# Reading a nanobody interface, mutation by mutation

The target is an oxidoreductase molybdopterin-binding domain-containing protein from Weeksellaceae: MKKIQILIFLFVFSSAFSQSDFKLKVSGDVLHPLEFTLSDLSKLKHKNASLKDKDGNTHIYSGIALQDILLKAGVPSGKELHGENLSKYLLVKCTDGYQVLFSLAELDPSIADKNIIIADSVDGKPLPDAKGPLRIVAEGEKKPARSPYQVAALVIGKINK

The starting binder is a nanobody, numbered sequentially along its chain: EVQLVESGGGLVQPGRSLTLSCAASGFTFRIASMGWYRQAPGKQRELVAAIANSTIVYADSVKGRFTISRDNAKNSIYLQMNSLRPEDTALYYCAARDWDIDERYWGQGTQVTVSS

This is the structural model for those sequences.
């Protein structure tokens, strides 16, 4: 019995090693630049957001509210989100160069009632390799253009002028 | 219906060049994110190069040797592969990410074999 348990343990460890290189980078106009492993993200509070696929079927994604990531990087929120801070944005960058933009205001629950998450699971399972490891889900939009898959980085910017 | 048709693969000696082409149809080409991916035997499919609006991305292993380009008039992307190495041997796929659909579309692939 003990030898069988040892073999199972070694097999699991080999599989985990090959998947550990991914990091989500948070940078730009932030107080604290951050890098998250998938393990780091899994420990944060998750919430659900739904998205329809190309066939019209609804899938339930689970992930972290996008603003909660930004708060850890020290991005302005709540009462600080006024004046010039209202012209700041989040640029979401994907591994293939696809990019989409959110205002800080639309991500802030003190200003907008939107459900926008960075998701690590769908329908109770990890994202498939084609979509993973991370996807933005901007719930309630007519097109999935701002719900990009294979997210690599979050960059905070500001508009000058 | 989305179609992606690759061409230009073949057998070449190390240090030589190839140009891959991908003709696309069935979506609004000029606004799509397009890319080249490759899969060597026993390996996972990996990004080689992508072009999305004004952004071009290369895998570190091909930077300085490969160039992706786009011709919106011909609904085509190209991959210029210079200074080819045996480790570039793979099946090369054209891929498209259309903003209107949350899926990536794939071509059938074109084989590139770099061997002395």

Nothing here has been measured in an assay; all structures and effects on binding are a model's predictions.

## CDR3 and the target surface around Y98

The first design carries W99E, in the binder's CDR3, and comes out ahead in the prediction. The tryptophan lies against target K143 and A145, whereas the glutamate rests against target Y98. Binder A32 also comes to touch Y98, while binder R104 gives up a backbone hydrogen bond to target Y149. An acidic side chain may suit the neighbourhood of a lysine better than a bulky ring does, although E99 shows no salt bridge of its own. This design becomes the reference, the best so far, on which new mutations are made and judged.

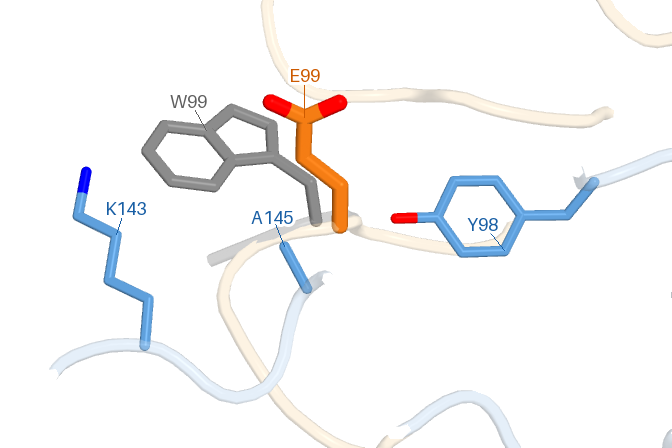
W99E beside target Y98, K143 and A145, with the old side chain in gray, the new one in orange and target residues in blue. The close-ups each come from a single predicted structure, whose polar contacts are dashed; the text counts only contacts that most of the models share.

With E99I at the same position, computed binding goes down. Isoleucine still touches target Y98 and reaches A145 as well, but CDR1 loses the contact of A32 with Y98 and the hydrogen bond from S33 to the backbone of target D96. The added hydrophobic contact apparently does not repay the lost charge and the disturbance next door. The reference keeps E99.

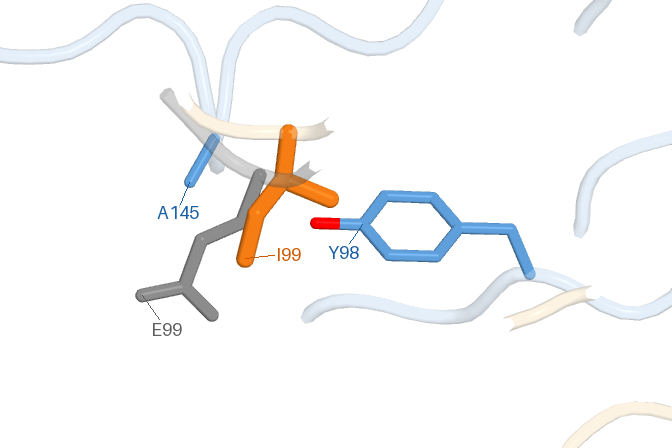
E99I with target Y98 and A145.

The next design pairs R97Y with R104T, near the two ends of CDR3, and the predicted loss is large. In the reference, both arginines form salt bridges with target D96. R97 also lies against target C94, Y98 and Y149 and hydrogen-bonds to the Y149 backbone, while R104 touches Y149 and hydrogen-bonds to target Q150. The variant cannot be placed reliably on the target, so its contacts are unknown. Removing the positive charge around D96 is a likely cause, but this design cannot divide the blame between its mutations. Both arginines stay.

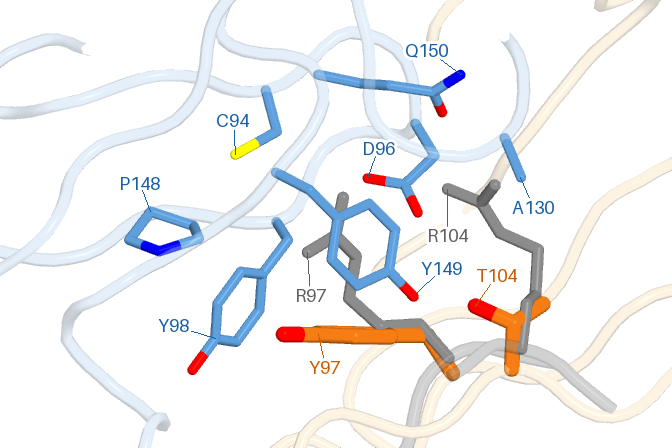
R97Y and R104T laid onto the reference pose, near target D96, Y98, Y149 and Q150.

## CDR1 and the acidic stretch of CDR3

A32F in CDR1 and D100M in CDR3 are together predicted to be harmful. Phenylalanine touches target Y98, as alanine already does, and finds no new partner for its bulk. Methionine stays against target K143 but, being neutral, cannot keep the aspartate's salt bridge. That lost charge pair is a plausible explanation, though the larger residue at 32 may contribute. Neither mutation is kept.

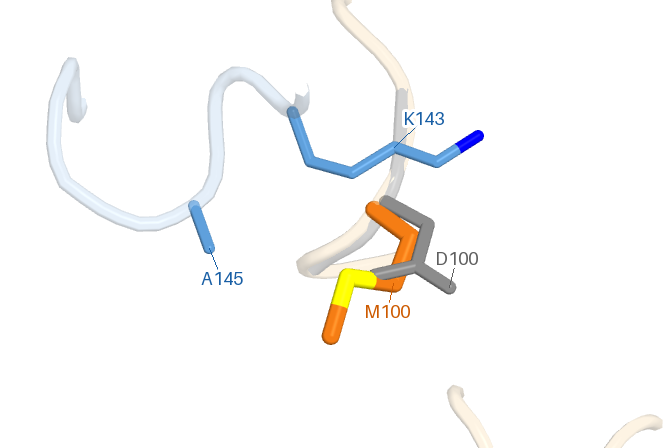
D100M with target K143 and A145.

Further along CDR3, D102G makes predicted affinity decrease sharply. The aspartate forms salt bridges with target K131 and R135, and its backbone hydrogen-bonds to K131. Glycine loses all of this and only grazes target Y149. Elsewhere, binder I101 gains contact with target K54, and binder R97 parts from target C94. The loop probably needs an acid facing this basic patch, and glycine's flexibility may loosen it further. D102 remains.

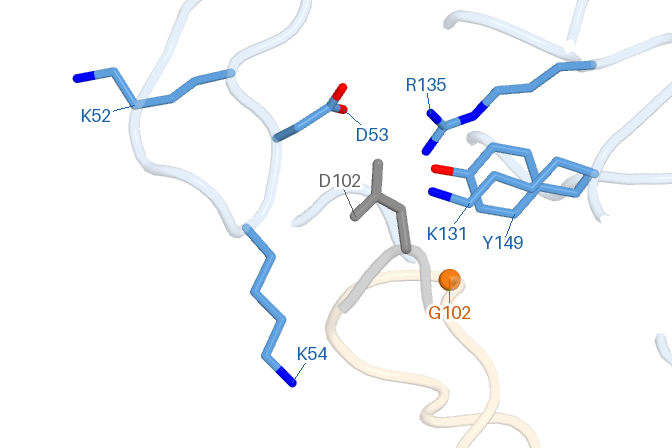
D102G with target K54, K131, R135 and Y149.

Combining F29S in CDR1 with D100E in CDR3 gives a predicted gain. Position 29 makes no lasting contact with the target as either residue, and E100, longer by a methylene, keeps both the contact and the salt bridge with target K143.

The visible changes lie elsewhere. Binder S33 now hydrogen-bonds to target D96 itself in place of its backbone, and binder I101 meets target K54 as binder E103 leaves it. Binder D102 settles against target K131 and drops its salt bridge with R135. These exchanges do not clearly explain the gain, and neither mutation can be credited alone. Both join W99E in the new reference.

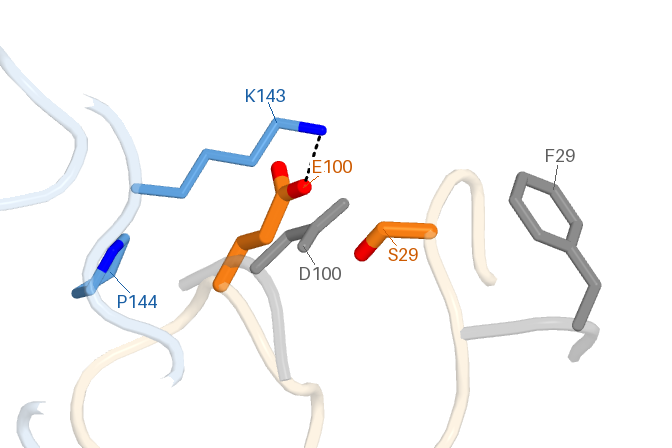
D100E and F29S, shown with target K143 and P144.

## The binder residues around target D96

A design with R97P and E100D, both in CDR3, comes out far behind in the prediction. The model finds no dependable arrangement for the complex. Proline cannot supply the salt bridge from R97 to target D96 or its reach toward the target tyrosines, and it constrains the backbone too. Since aspartate at 100 pairs with target K143 in earlier designs, R97P is the stronger suspect. The reference is unchanged.

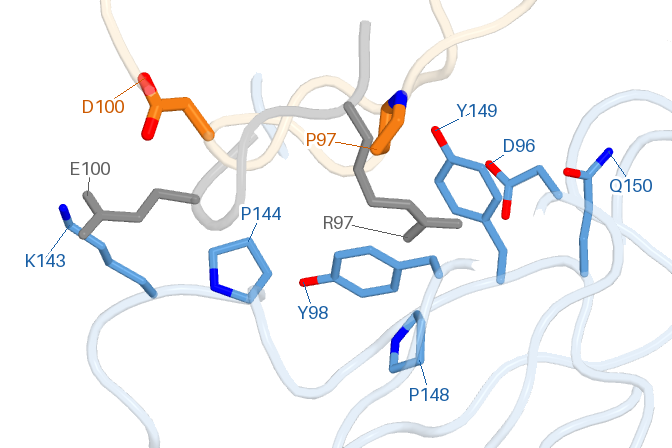
R97P and E100D with target D96, Y98, K143 and Y149.

When S33T in CDR1 accompanies R104L in CDR3, computed binding goes down steeply. Threonine preserves the hydrogen bond to target D96 and adds packing against D96 and Y98. Leucine touches target K131 and Q150, but the arginine's salt bridge to D96 and its hydrogen bonds to Y149 and Q150 are gone.

The whole binder shifts, bringing its Y37, L47 and W106 to target Q150, T95 and A130 respectively, while binder D102 loses its salt bridge with K131. New contacts can thus accompany a poorer fit. The missing arginine is the likelier cause, though it is not tested alone, and both mutations are dropped.

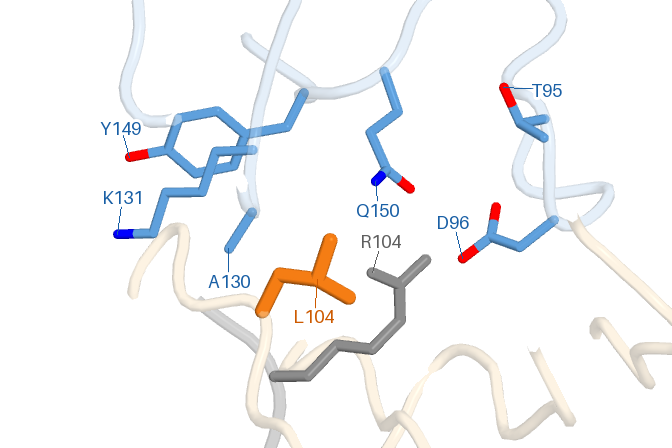
R104L with target D96, K131, Y149 and Q150.

V57N in CDR2, together with R97V in CDR3, is predicted to be very harmful. V57 only brushes target T95, D96 and G97, so little direct contact is at stake there. Valine at 97, however, is short and uncharged, and could hardly reproduce the arginine's pairing with D96. The variant's placement is too uncertain to read contacts from, so blaming R97V remains an inference. Neither mutation goes forward.

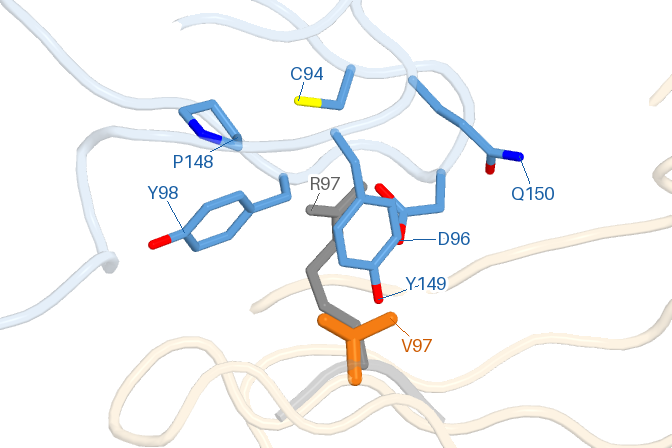
R97V laid onto the reference pose, near target C94, D96, Y98 and Y149.

## The middle of CDR3

E99F, made alone, brings a large predicted loss. Phenylalanine keeps the contact with target Y98 and adds A145. Along the loop, binder D102 abandons target K131 for a salt bridge with R135 and contacts with P144 and P148, and binder R104 no longer packs against target D96. Tryptophan, isoleucine and phenylalanine at 99 all reach A145, and all trail glutamate. This suggests that hydrophobic bulk here seats the loop less well than an acid does. E99 is retained.

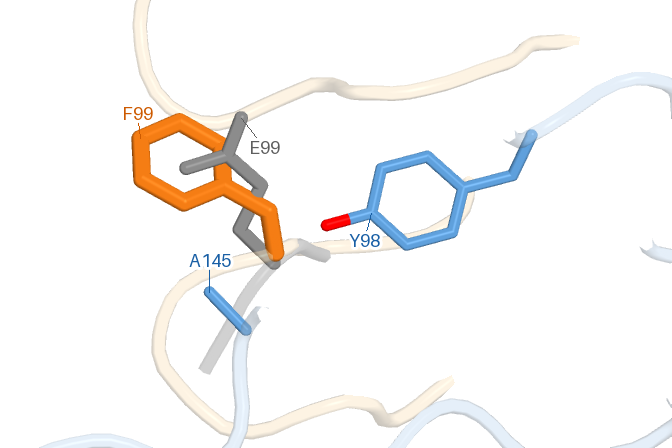
E99F with target Y98 and A145.

Predicted affinity decreases with the neighbouring mutations E99S and E100D. Locally little changes: serine still touches target Y98, and aspartate still bridges to target K143. However, binder I101 leaves target K54, R104 loses its packing against target D96, and D102 trades packing against target K131 for a salt bridge with R135 and contacts with P144 and Y149. Being polar may not be enough at 99, but the shorter acid at 100 could also be responsible. The reference keeps both glutamates.

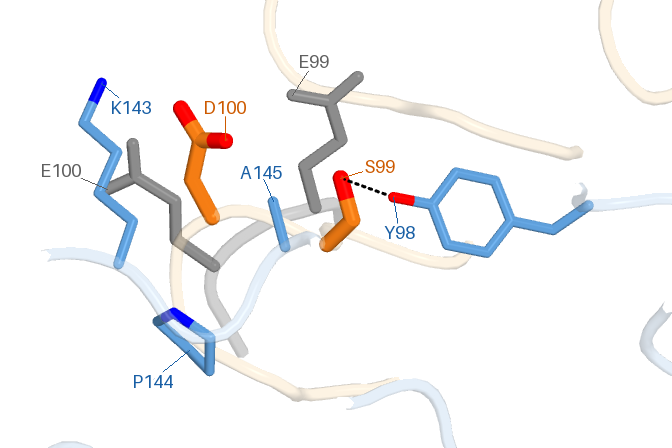
E99S and E100D with target Y98, K143, P144 and A145.

## Both flanks of CDR3, and position 33 in CDR1

The single mutation R97I puts the design far behind in the prediction. No trustworthy binding geometry emerges, and this time there is no companion mutation to share the responsibility. Isoleucine could in principle pack against target Y98 or Y149, but its side chain offers neither a charge for target D96 nor a hydrogen bond for the Y149 backbone. Hydrophobic character alone appears insufficient, and R97 stays.

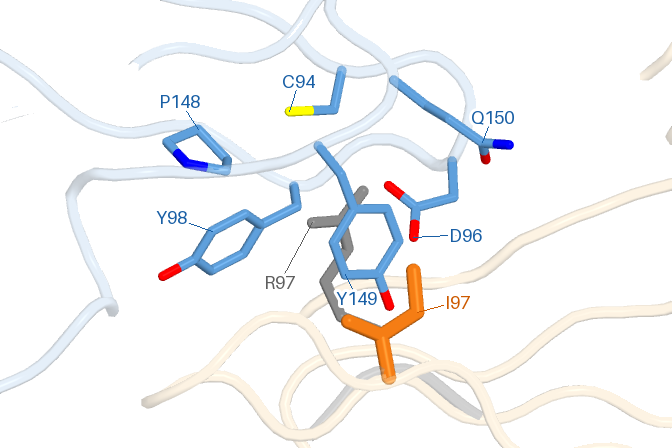
R97I laid onto the reference pose, near target C94, D96, Y98 and Y149.

Next come S33R in CDR1 and E103Q in CDR3, and computed binding goes down by a wide margin. The small serine hydrogen-bonds to target D96; the arginine bonds to that residue's backbone and spreads across D96, G97 and Y98. Position 103 goes from skimming target A130, K131 and Y149 to resting against K54.

The binder moves, and its A32, A52 and R97 lose their packing against target Y98, G97 and Y149 respectively. A long side chain at 33 may crowd a closely fitted site, although the charge removed at 103 could matter too. Both mutations are set aside.

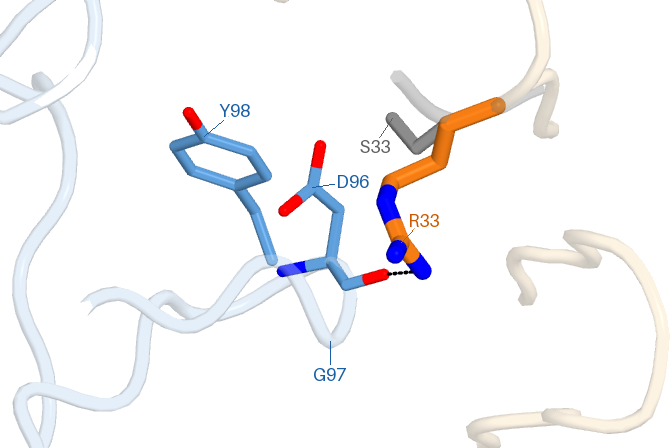
S33R with target D96, G97 and Y98.

D102E, in CDR3, is predicted to be harmful. The aspartate lies against target K131 and forms a salt bridge with it. The longer glutamate pairs with target R135 instead and holds K131 only through a backbone hydrogen bond. Meanwhile binder E99 loses target Y98, and binder I101 loses target K54. Because the charge is unchanged, length seems to matter here. The loss is milder than with glycine on the earlier reference, consistent with the acid still being of use. The reference keeps D102.

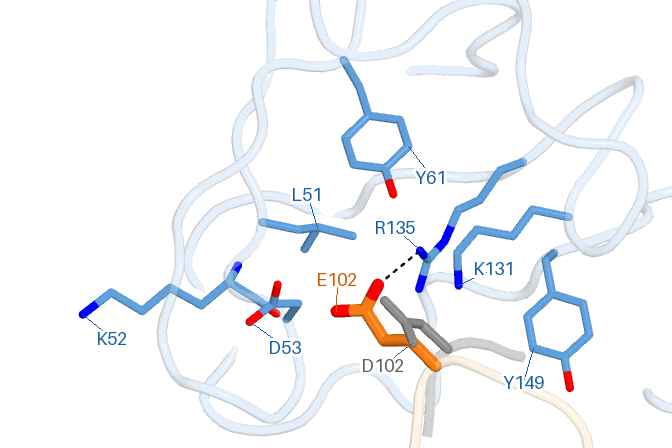
D102E with target K131, R135 and Y149 among the surrounding residues.

With R97Q, predicted affinity decreases greatly. Glutamine touches target Y149 and hydrogen-bonds to it, but lacks the salt bridge to D96 and the contacts with C94 and Y98. Binder E99, D102 and R104 also lose packing against target Y98, K131 and D96 respectively, and a new hydrogen bond from binder Y105 to target K54 does not compensate. Taken with R97I, this implies that the site calls for arginine's charge and reach, which neither replacement provides. The mutation is discarded.

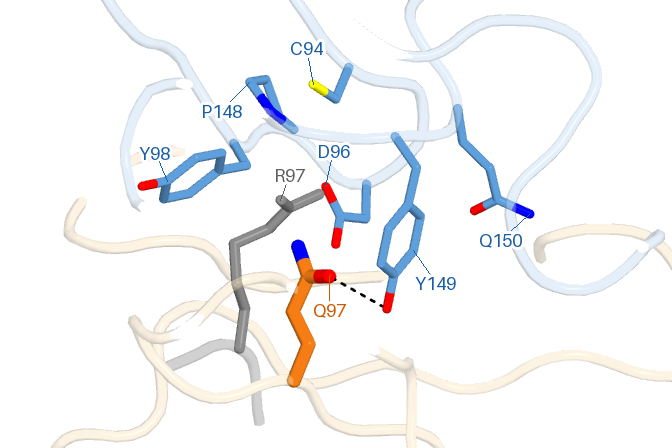
R97Q with target C94, D96, Y98 and Y149.

The pairing of S33F in CDR1 with I101L in CDR3 yields a large predicted loss. In the reference, S33 hydrogen-bonds to target D96 and I101 rests against target K54; for the variant, the model cannot settle on a bound structure. Phenylalanine removes the hydroxyl and adds a large ring, which fits the crowding proposed for S33R. Leucine is the gentler change, but its share is unknown. Neither is adopted.

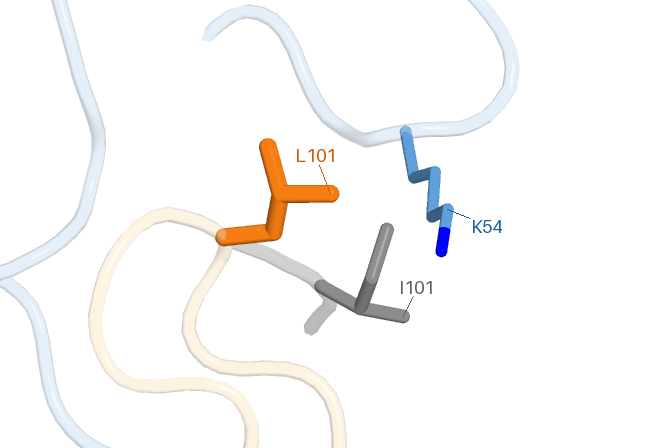
I101L with target K54.

## The whole interface

The best design overall carries F29S, W99E and D100E. It comes out far ahead of the starting nanobody in the prediction, and its interface is modelled with confidence.

Its sequence is: EVQLVESGGGLVQPGRSLTLSCAASGFTSRIASMGWYRQAPGKQRELVAAIANSTIVYADSVKGRFTISRDNAKNSIYLQMNSLRPEDTALYYCAARDEEIDERYWGQGTQVTVSS

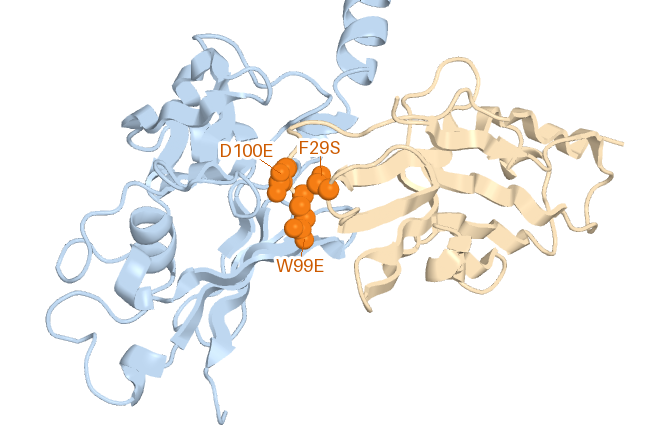
The final complex, with the target in pale blue, the binder in pale orange and the side chains that differ from the start as orange spheres.

The predictions favor a binder that meets target D96 with arginines at 97 and 104, whose long side chains also lie against target Y149. The evidence is firmest for R97, which is replaced on its own; R104 is changed only alongside other mutations. Around them, the favored design presents small residues, A32, S33, A50, A52 and T55, to the target stretch from D96 to Y98, with S33 supplying a hydrogen bond.

Between the arginines, the predictions favor acids: glutamate at 99 beside target Y98, an acid at 100 paired with target K143, and the shorter aspartate at 102 paired with target K131. Glutamate appears preferable at 100, though its gain cannot be separated from F29S.

The changes to avoid, on these predictions, are replacing R97, putting hydrophobic bulk at 99, and removing or lengthening the acid at 102. Less certainly, so are losing R104, neutralizing position 100 and placing a large residue at 33. Extra contacts elsewhere do not make up for broken charge pairs with target D96 and K131 in any of these designs.